# Fitting an antibody Fv to a Teredinibacter turnerae lipoprotein

The site on this putative lipoprotein from Teredinibacter turnerae poses a problem of mixed chemistry. Hydrophobic side chains from helices and loops lie close to carboxylates, histidines, lysines and exposed backbone. A binder has to cover the nonpolar surface while compensating any polar group that it takes out of water.

The target sequence: MHKRTLLVIALVFTVITGCSRHSELHEAMETMGDSFKAMRNETDKAKLQEELAAFKGALDIAIQQKIMPEDQSVFDEGMKKTQEALAQLEAAVASGNDAAIAEALKKVGGFRKEFHEKLGVK

The starting Fv: VH: QVQLQQSGPELVRPGVSVKISCKGSGHTFTNSPMHWVRQSHVKSLEWIGVIRPGNGKTNYNQRFKGKATMTVDKSSSTAYLELARLTSEDSAIYYCSRTTIYGPTGLDYWGQGTTLTVSS VL: DIMLTQSPLSLPVSLGDQASISCRSSQGLLDSSGINWLEWYLQKPGQSPKLLIYKASNRASGVPDRFSGSGSGTDFILKISRVEAEDLGVYYCFQVLQTPYTFGGGTKLEIK

Folding the sequences together gives this model.
């Protein structure tokens, strides 16, 4: 539940020193991961559209963020490919075509895996 | 609470090799690039390089190629710095430090340092 | 390599003073997206360096707002608006625009 919220840091508890704040990018990447996992097993169109909207909102945030210069081009390419796959997923969900939805989800997952491997993360 | 715990001080003779360890806890080790930095009286702080624990990819400061070898053991969340063919010029405090790819980009947590003394 | 030159090398102060520490880079640290890839660190005696500022002007978590970073391109300044005893130590700038990443030579903030 809390891991899907952009602002997991509770204001009351963050007054206590020692709590780490999550960056806007970190929160966006977590939301994308959670939404993708939820979409993979979802058959209800309304719930699928809800998770897709959460994914898209997080992607819009992530695209605007800057990371270390040596990693930026790999990150930007990954975000661009994900954005293109997301557009295909949006169209597939709108049409209700289950085969197209499955194909677009496979592309989103594949691009995420590819650029995370290039960045040396999981 | 992220912690980086380094191995203890080393006193060695010239010509040998040493391997310094840095064990991470309180964070996802495989998502945090690990940097190595040394501090000497002569040159103050010098960046040695960075290793990415997820795939073992390294980027070395050219001045340390052939001197330093960085590795990781993902199963124990431990990074290693091996220093070869030691001379008195290698006497320094060696730090590990981590950053994040998706978080703030600075070296936000540092090990306590490992003092290396190379003396005859 | 990008060289960072800090000044002054030593900065004696009284507690409560404002302090300014300069870092000059041999090359511009501003990238095409408008970000300056410069960091500031404080090292107290016998301790590891601690991150203060990243991307030239962003305070790291837990860093008091009396610390502020500014500057762009080749010229950067760290300001401490009201020096406290816990602020004493050696300040380093550090560039992460391109490898090898490099530190400045340090500025010692000390009681006069």
């Amino acid at each position: 539940m809390h891991k899907r919220t952009l602002l997991v840091i509770a204001l009351v508890f963050t007054v206590i020193t020692g709590c780490s704040r999550h960056s806007e990018l970190h929160e966006a990447m977590e939301t994308m991961g959670d939404s993708f996992k939820a979409m993979r097993n979802e058959t209800d169109k309304a719930k699928l559209q809800e998770e897709l909207a959460a994914f898209k909102g997080a992607l819009d945030i992530a695209i605007q963020q800057k990371i270390m210069p040596e990693d930026q081009s790999v990150f930007d390419e990954g975000m661009k490919k994900t954005q293109e796959a997301l557009a295909q997923l949006e169209a597939a969900v709108a049409s209700g075509n289950d085969a197209a939805i499955a194909e677009a989800l496979k592309k989103v997952g594949g691009f995420r895996k590819e650029f995370h491997e290039k960045l040396g993360v999981k | 609470q992220v912690q980086l715990q380094q191995s203890g001080p080393e006193l060695v003779r010239p010509g040998v090799s040493v391997k310094i360890s840095c064990k991470g806890s309180g964070h996802t080790f495989t998502n945090s690039p690990m940097h190595w930095v040394r501090q000497s009286h002569v040159k103050s702080l010098e960046w040695i390089g960075v290793i990415r624990p997820g795939n073992g990819k390294t980027n070395y400061n050219q001045r340390f190629k052939g001197k330093a070898t960085m590795t990781v053991d993902k199963s124990s969340s431990t990074a290693y710095l091996e220093l070869a063919r030691l001379t008195s010029e290698d006497s320094a405090i060696y730090y590990c430090s981590r950053t994040t790819i998706y978080g703030p980009t600075g070296l936000d947590y540092w090990g306590q340092g490992t003092t290396l003394t190379v003396s005859s | 390599d990008i060289m960072l030159t800090q000044s002054p090398l030593s900065l004696p102060v009284s507690l409560g003073d404002q302090a300014s520490i300069s870092c000059r880079s041999s090359q511009g640290l501003l990238d095409s997206s408008g970000i300056n890839w410069l960091e500031w660190y404080l090292q107290k005696p016998g301790q590891s360096p601690k991150l203060l500022i990243y991307k030239a002007s962003n305070r790291a978590s837990g860093v008091p707002d009396r610390f502020s970073g500014s500057g762009s391109g080749t010229d950067f300044i760290l300001k401490i608006s009201r020096v406290e005893a816990e602020d004493l130590g050696v300040y380093y700038c550090f560039q992460v625009l391109q490898t090898p990443y490099t530190f400045g030579g340090g500025t010692k903030l000390e009681i006069k």

Every structure and every effect on binding described here comes from computation, with nothing measured. Numbering is sequential along each chain and follows no antibody scheme. Binder residues are marked HC for the heavy chain or LC for the light chain, and unmarked residues belong to the target.

In the starting model, CDR-H3 lays HC I101 against L119 and V121, and HC Y102 among L25, M29, F75, H116 and L119. HC R52 in CDR-H2 pairs with E70 and D71, while the light chain covers the stretch from K66 to E70. This design is the first running best.

## 1. LC W37M, K55Q and L97F

Together, LC W37M, LC K55Q and LC L97F are predicted to diminish binding. In the running best, LC W37 in CDR-L1 rests on I67, M68 and P69, LC K55 in CDR-L2 hydrogen-bonds to the K66 backbone, and LC L97 in CDR-L3 only grazes P69. The variant cannot be placed reliably on the target, so its contacts are unknown. Losing the broad indole face is a plausible cost, but the mutations are not separated.

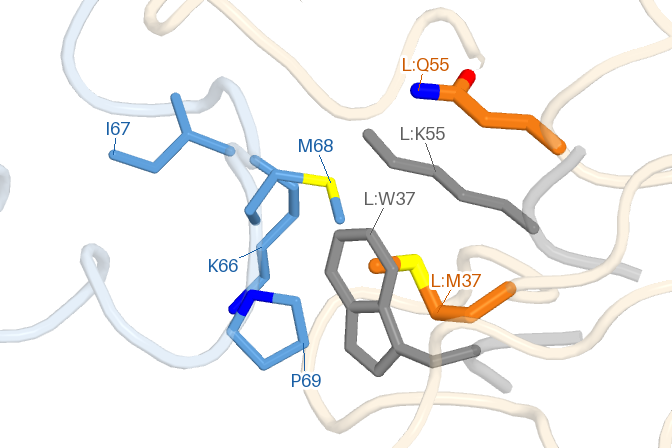
LC W37M and LC K55Q beside target K66, I67, M68 and P69, with old side chains in gray, new ones in orange and target residues in blue. Throughout, dashed lines are the polar contacts of just the one model drawn; some don't hold up in repeat predictions, and the text doesn't count them.

## 2. LC Y101F

LC Y101F alone makes a poorer predicted binder. This CDR-L3 tyrosine lies against M68 and hydrogen-bonds to E70. Phenylalanine keeps the ring but lacks the hydroxyl, which suggests that the bond to E70 matters, although the variant's pose is too uncertain to confirm it.

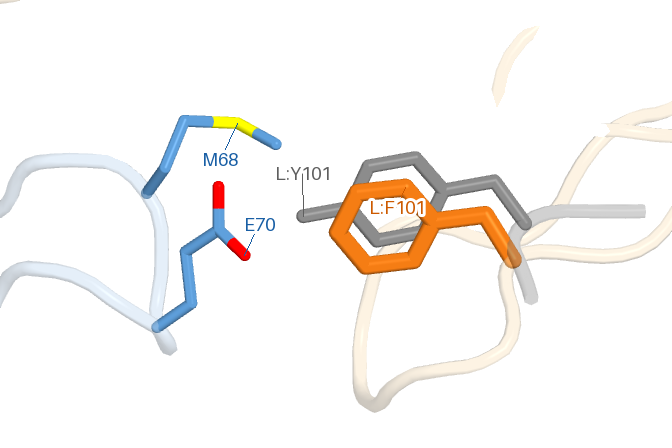
LC Y101F with target M68 and E70.

## 3. HC R52I and G103L, LC V96N

Predicted affinity falls with HC R52I, HC G103L and LC V96N. Beforehand, HC R52 forms salt bridges with E70 and D71 and hydrogen-bonds to the L119 backbone. HC G103 in CDR-H3 brushes S23, and LC V96 in CDR-L3 meets M68. No trustworthy pose emerges afterward. Isoleucine cannot replace the arginine's charge, and asparagine offers methionine a polar partner, so either could be responsible, as could the added bulk in CDR-H3.

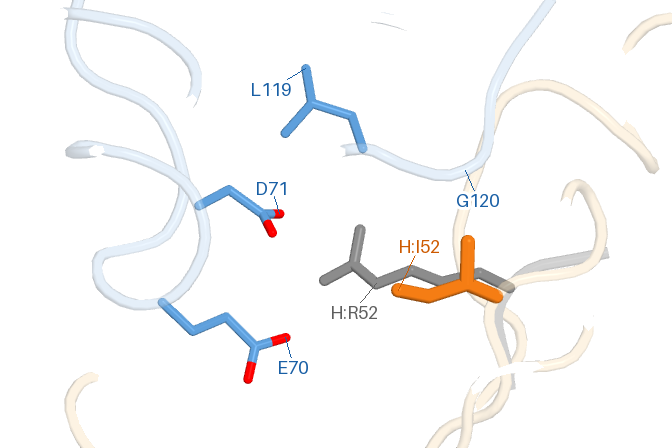
HC R52I with target E70, D71, L119 and G120, the variant superimposed on the earlier design's pose.

## 4. HC I101F and LC L97Y

The pair HC I101F and LC L97Y is predicted to be harmful. HC I101 sits against L119 and V121, whereas LC L97 hardly reaches P69. An aromatic ring may be too large for the isoleucine's space, but without a dependable model of the variant, the cause stays open.

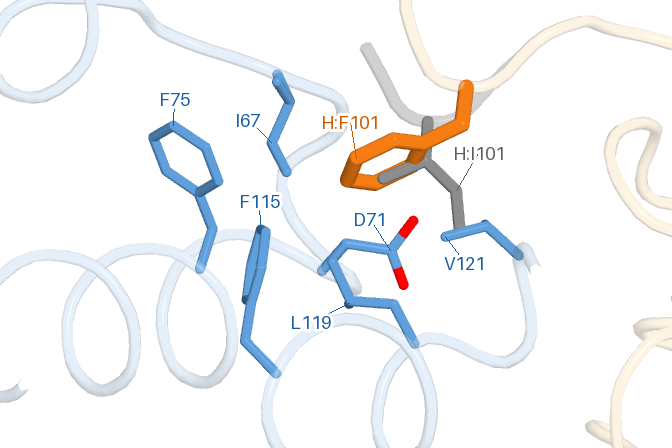
HC I101F among target I67, D71, F75, F115, L119 and V121.

## 5. HC P33K

HC P33K is predicted to boost binding greatly, and the variant becomes the running best. The proline in CDR-H1 has no lasting contact with the target, whereas the lysine forms salt bridges with E70 and D71, the acids that HC R52 already engages. This patch appears to accept more positive charge than the starting design supplies.

Elsewhere, HC T30 settles against K122 and HC Y102 reaches V121, while hydrogen bonds from HC N31 to the K122 backbone and from LC S33 to K66 disappear. The gain belongs to this one mutation, most likely through its charge pairing.

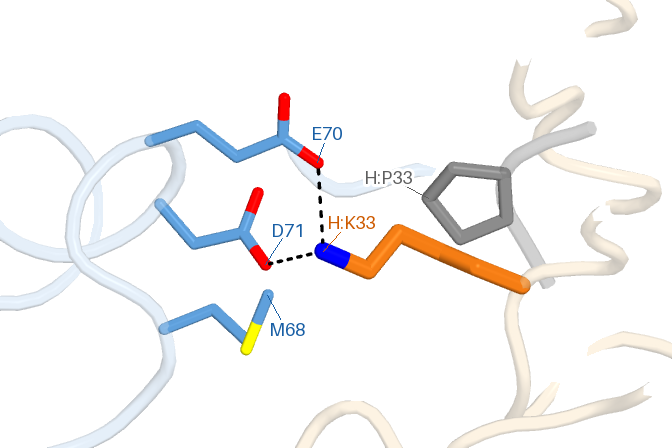
HC P33K with target M68, E70 and D71.

## 6. HC T100E and T105S

With HC T100E and HC T105S, both in CDR-H3, predicted affinity rises, and both mutations are carried forward. Neither threonine nor glutamate at HC 100 holds a steady target contact here. At HC 105, the threonine's packing against M68 dwindles to a light touch from serine. LC S33 regains its hydrogen bond to K66, but the contacts do little to explain the improvement.

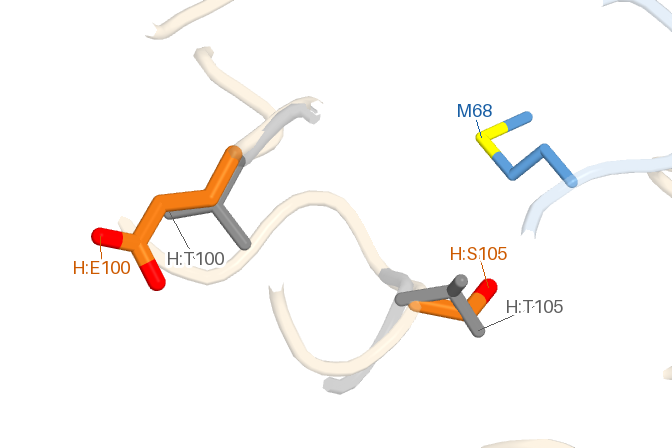
HC T105S and HC T100E with target M68, the old binder superimposed on the new pose.

## 7. HC N31W and Y102W, LC W37M

Combining HC N31W, HC Y102W and LC W37M gives a poorer predicted binder. In CDR-H1, HC N31 only skims V121 and K122, while its replacement covers H26, M29, E30 and V121 and hydrogen-bonds to the V121 backbone. HC W102 keeps the tyrosine's packing partners and adds H26 and F115, but loses the hydrogen bond to H116. HC E100 also picks up H26.

On the light chain, LC M37 retains P69 but gives up I67 and M68, and LC S33 leaves K66. HC I101 loses L119 as well. The new contacts apparently fail to repay these losses, though no single mutation can be blamed.

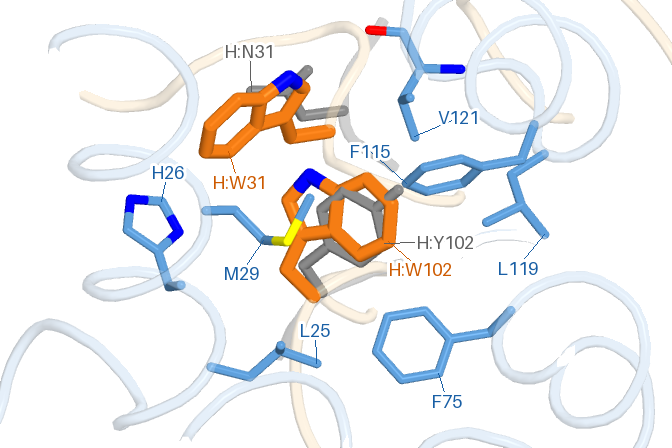
HC Y102W and HC N31W among target L25, H26, M29, F75, F115, L119 and V121.

## 8. HC T99S, LC A60L and V96I

The set HC T99S, LC A60L and LC V96I is predicted to be helpful, and all three enter the running best. HC 99 in CDR-H3 stays at the edge of M68, and LC 60 in CDR-L2 has no stable contact before or after. LC I96 lies against M68 as the valine does, and its extra carbon may improve the fit. Meanwhile, HC E100 gains a hydrogen bond to H26, and LC W37 extends onto K66. The credit goes to the combination.

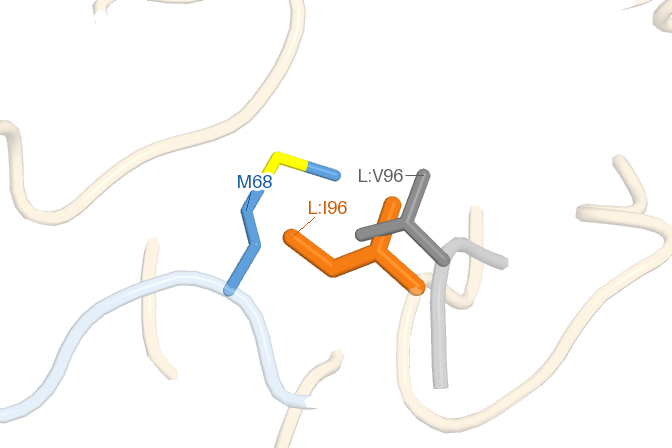
LC V96I with target M68.

## 9. HC N31L, Y102T and P104Y

Predicted affinity falls sharply with HC N31L, HC Y102T and HC P104Y. HC T102 still meets L25 and M29 and makes backbone hydrogen bonds to S23 and H26, but it lacks the tyrosine's contacts with F75, H116, L119 and V121. The other two positions, previously marginal, gain partners: HC L31 meets H116, and HC Y104 in CDR-H3 meets H22 and S23. However, HC N55 loses E117 and G120, and HC T30 loses K122. Removing the large ring at HC 102 is a likely contributor.

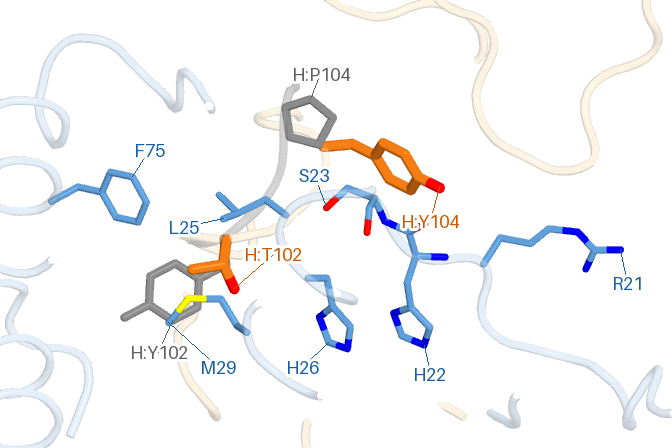
HC Y102T and HC P104Y with target R21, H22, S23, L25, H26, M29 and F75.

## 10. HC Y102V

On its own, HC Y102V is predicted to diminish binding greatly. Valine keeps only L25 and F75, losing the packing on M29, H116, L119 and V121 and the hydrogen bonds to S23 and H116. The bond from HC E100 to H26 also goes. Hydrophobic character alone seems insufficient here. Tyrosine combines reach with a hydrogen bond to H116, which tryptophan, threonine and valine all fail to make.

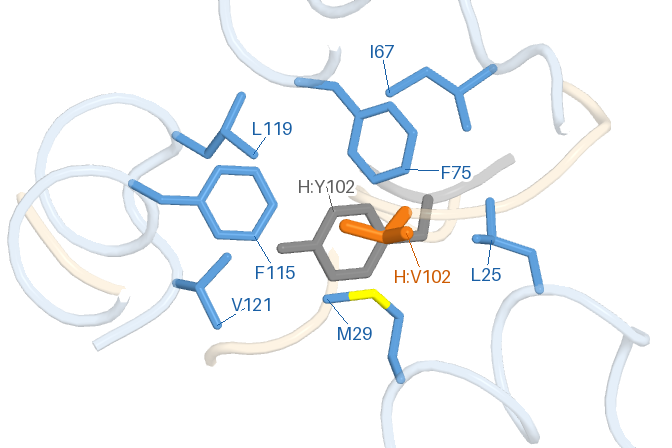
HC Y102V among target L25, M29, I67, F75, F115, L119 and V121.

## 11. HC G103E, LC K55Y and L97Y

The variant carrying HC G103E, LC K55Y and LC L97Y is a much poorer predicted binder. Where glycine makes only glancing contacts, HC E103 presses against S23 and hydrogen-bonds to it. LC Y55 preserves the bond to the K66 backbone, and LC Y97 remains peripheral to P69. The only lost contact is between HC E100 and H26, so the size of the drop is largely unexplained. CDR-H3 may need glycine's backbone freedom, or may tolerate another acid poorly.

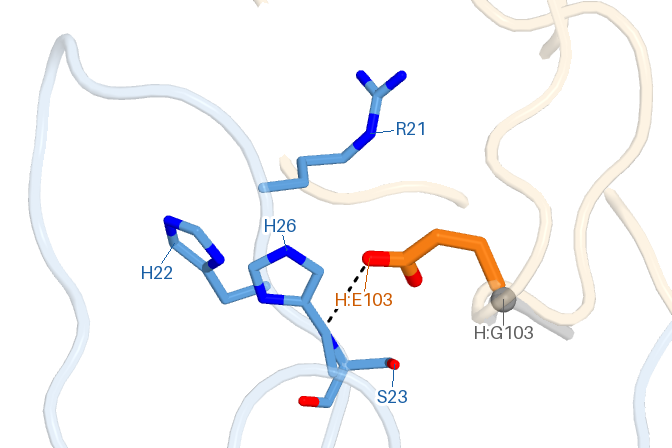
HC G103E with target R21, H22, S23 and H26.

## 12. HC R52F, S105I and Y109H

Introducing HC R52F, HC S105I and HC Y109H is predicted to be very harmful. Phenylalanine trades the arginine's salt bridges and its bond to the L119 backbone for packing on G120, and HC K33 loses E70 too. In CDR-H3, HC I105 scarcely meets M68, much like serine, and HC H109 drops the tyrosine's contact with R21. A new bond from HC K57 to the K118 backbone comes with reduced light-chain packing on K66. Lost charge pairing is the likeliest cause and would also fit variant 3, though neither variant isolates HC 52.

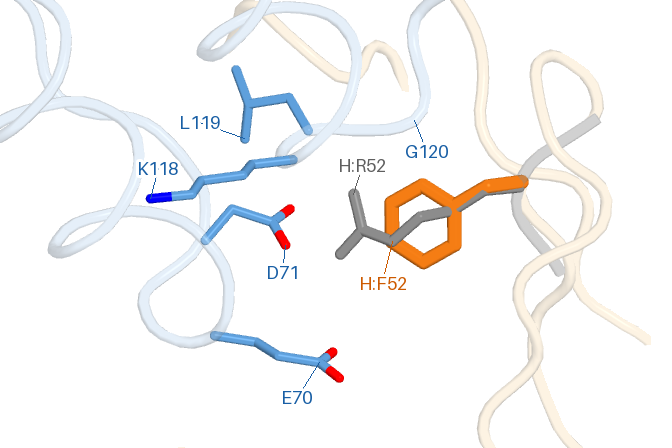
HC R52F with target E70, D71, K118, L119 and G120.

## 13. LC I96T

Predicted affinity falls with the single mutation LC I96T. Threonine still contacts M68, but HC E100 loses its bond to H26 and LC W37 no longer covers K66. A smaller, more polar side chain probably suits the methionine less well, a reading consistent with asparagine in variant 3 and isoleucine in variant 8.

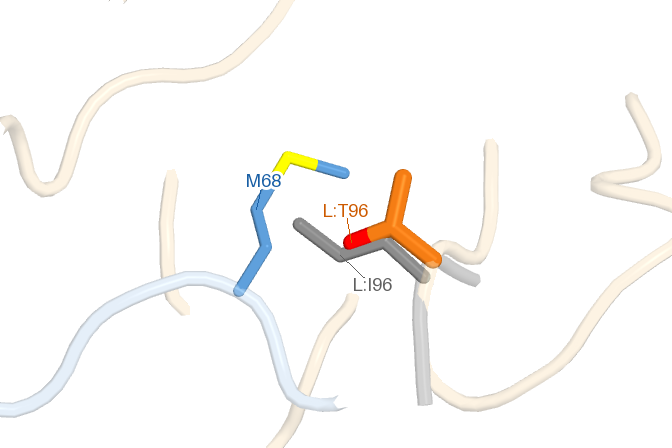
LC I96T with target M68.

## 14. HC E100S and I101L

HC E100S with HC I101L yields a far poorer predicted binder. Serine loses the glutamate's hydrogen bond to H26. Leucine keeps L119 and V121 and also comes against D71, while HC Y102 gains packing on H26 and loses it on L119. The missing bond, a nonpolar group beside a carboxylate and the altered tyrosine packing could each contribute.

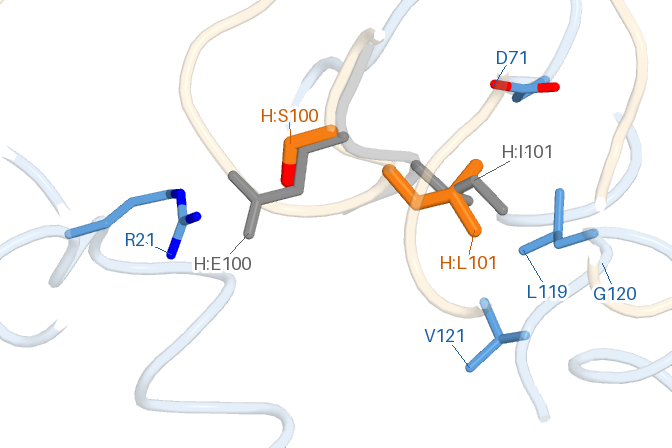
HC I101L and HC E100S with target R21, D71, L119, G120 and V121, the old binder superimposed on the new pose.

## The final design and what the target favors

The best design overall is variant 8, a far better predicted binder than the start, with a confidently modelled interface. It carries HC P33K, HC T99S, HC T100E, HC T105S, LC A60L and LC V96I.

Its sequence: VH: QVQLQQSGPELVRPGVSVKISCKGSGHTFTNSKMHWVRQSHVKSLEWIGVIRPGNGKTNYNQRFKGKATMTVDKSSSTAYLELARLTSEDSAIYYCSRSEIYGPSGLDYWGQGTTLTVSS VL: DIMLTQSPLSLPVSLGDQASISCRSSQGLLDSSGINWLEWYLQKPGQSPKLLIYKASNRLSGVPDRFSGSGSGTDFILKISRVEAEDLGVYYCFQILQTPYTFGGGTKLEIK

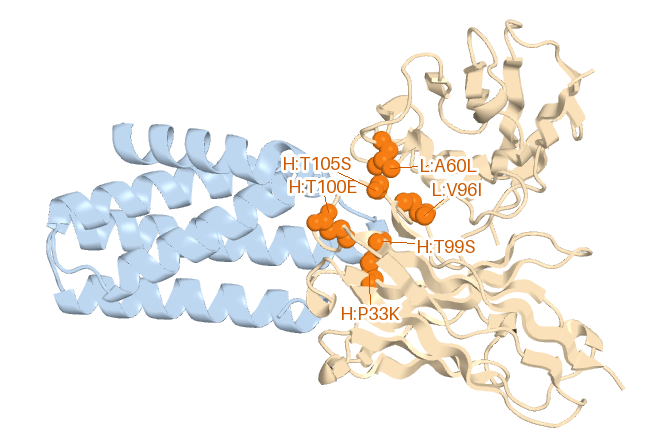
The whole final complex, with the target in pale blue, the binder in pale orange and the side chains that differ from the start as orange spheres.

The predictions favor long, positively charged side chains facing E70 and D71, supplied by HC K33 and HC R52. They favor tyrosine at HC 102, spanning the hydrophobic surface and bonding to H116, and at LC 101, covering M68 and bonding to E70. M68 also prefers a nonpolar partner at LC 96, such as isoleucine. Single mutations support all of these except HC R52.

Evidence from combined mutations is less direct, but it favors keeping the broad ring of LC W37 over K66 to P69, isoleucine at HC 101 against L119 and V121, glutamate at HC 100 near H26, and glycine at HC 103. The target backbone contacts of HC G54 and HC N55 persist in the final design but are untested.

The predictions argue against removing positive charge from the acidic patch, shrinking HC Y102, dropping the LC Y101 hydroxyl or making LC 96 polar. They also caution against adding bulk just to gain contacts, since several variants reach new target residues and still lose predicted affinity.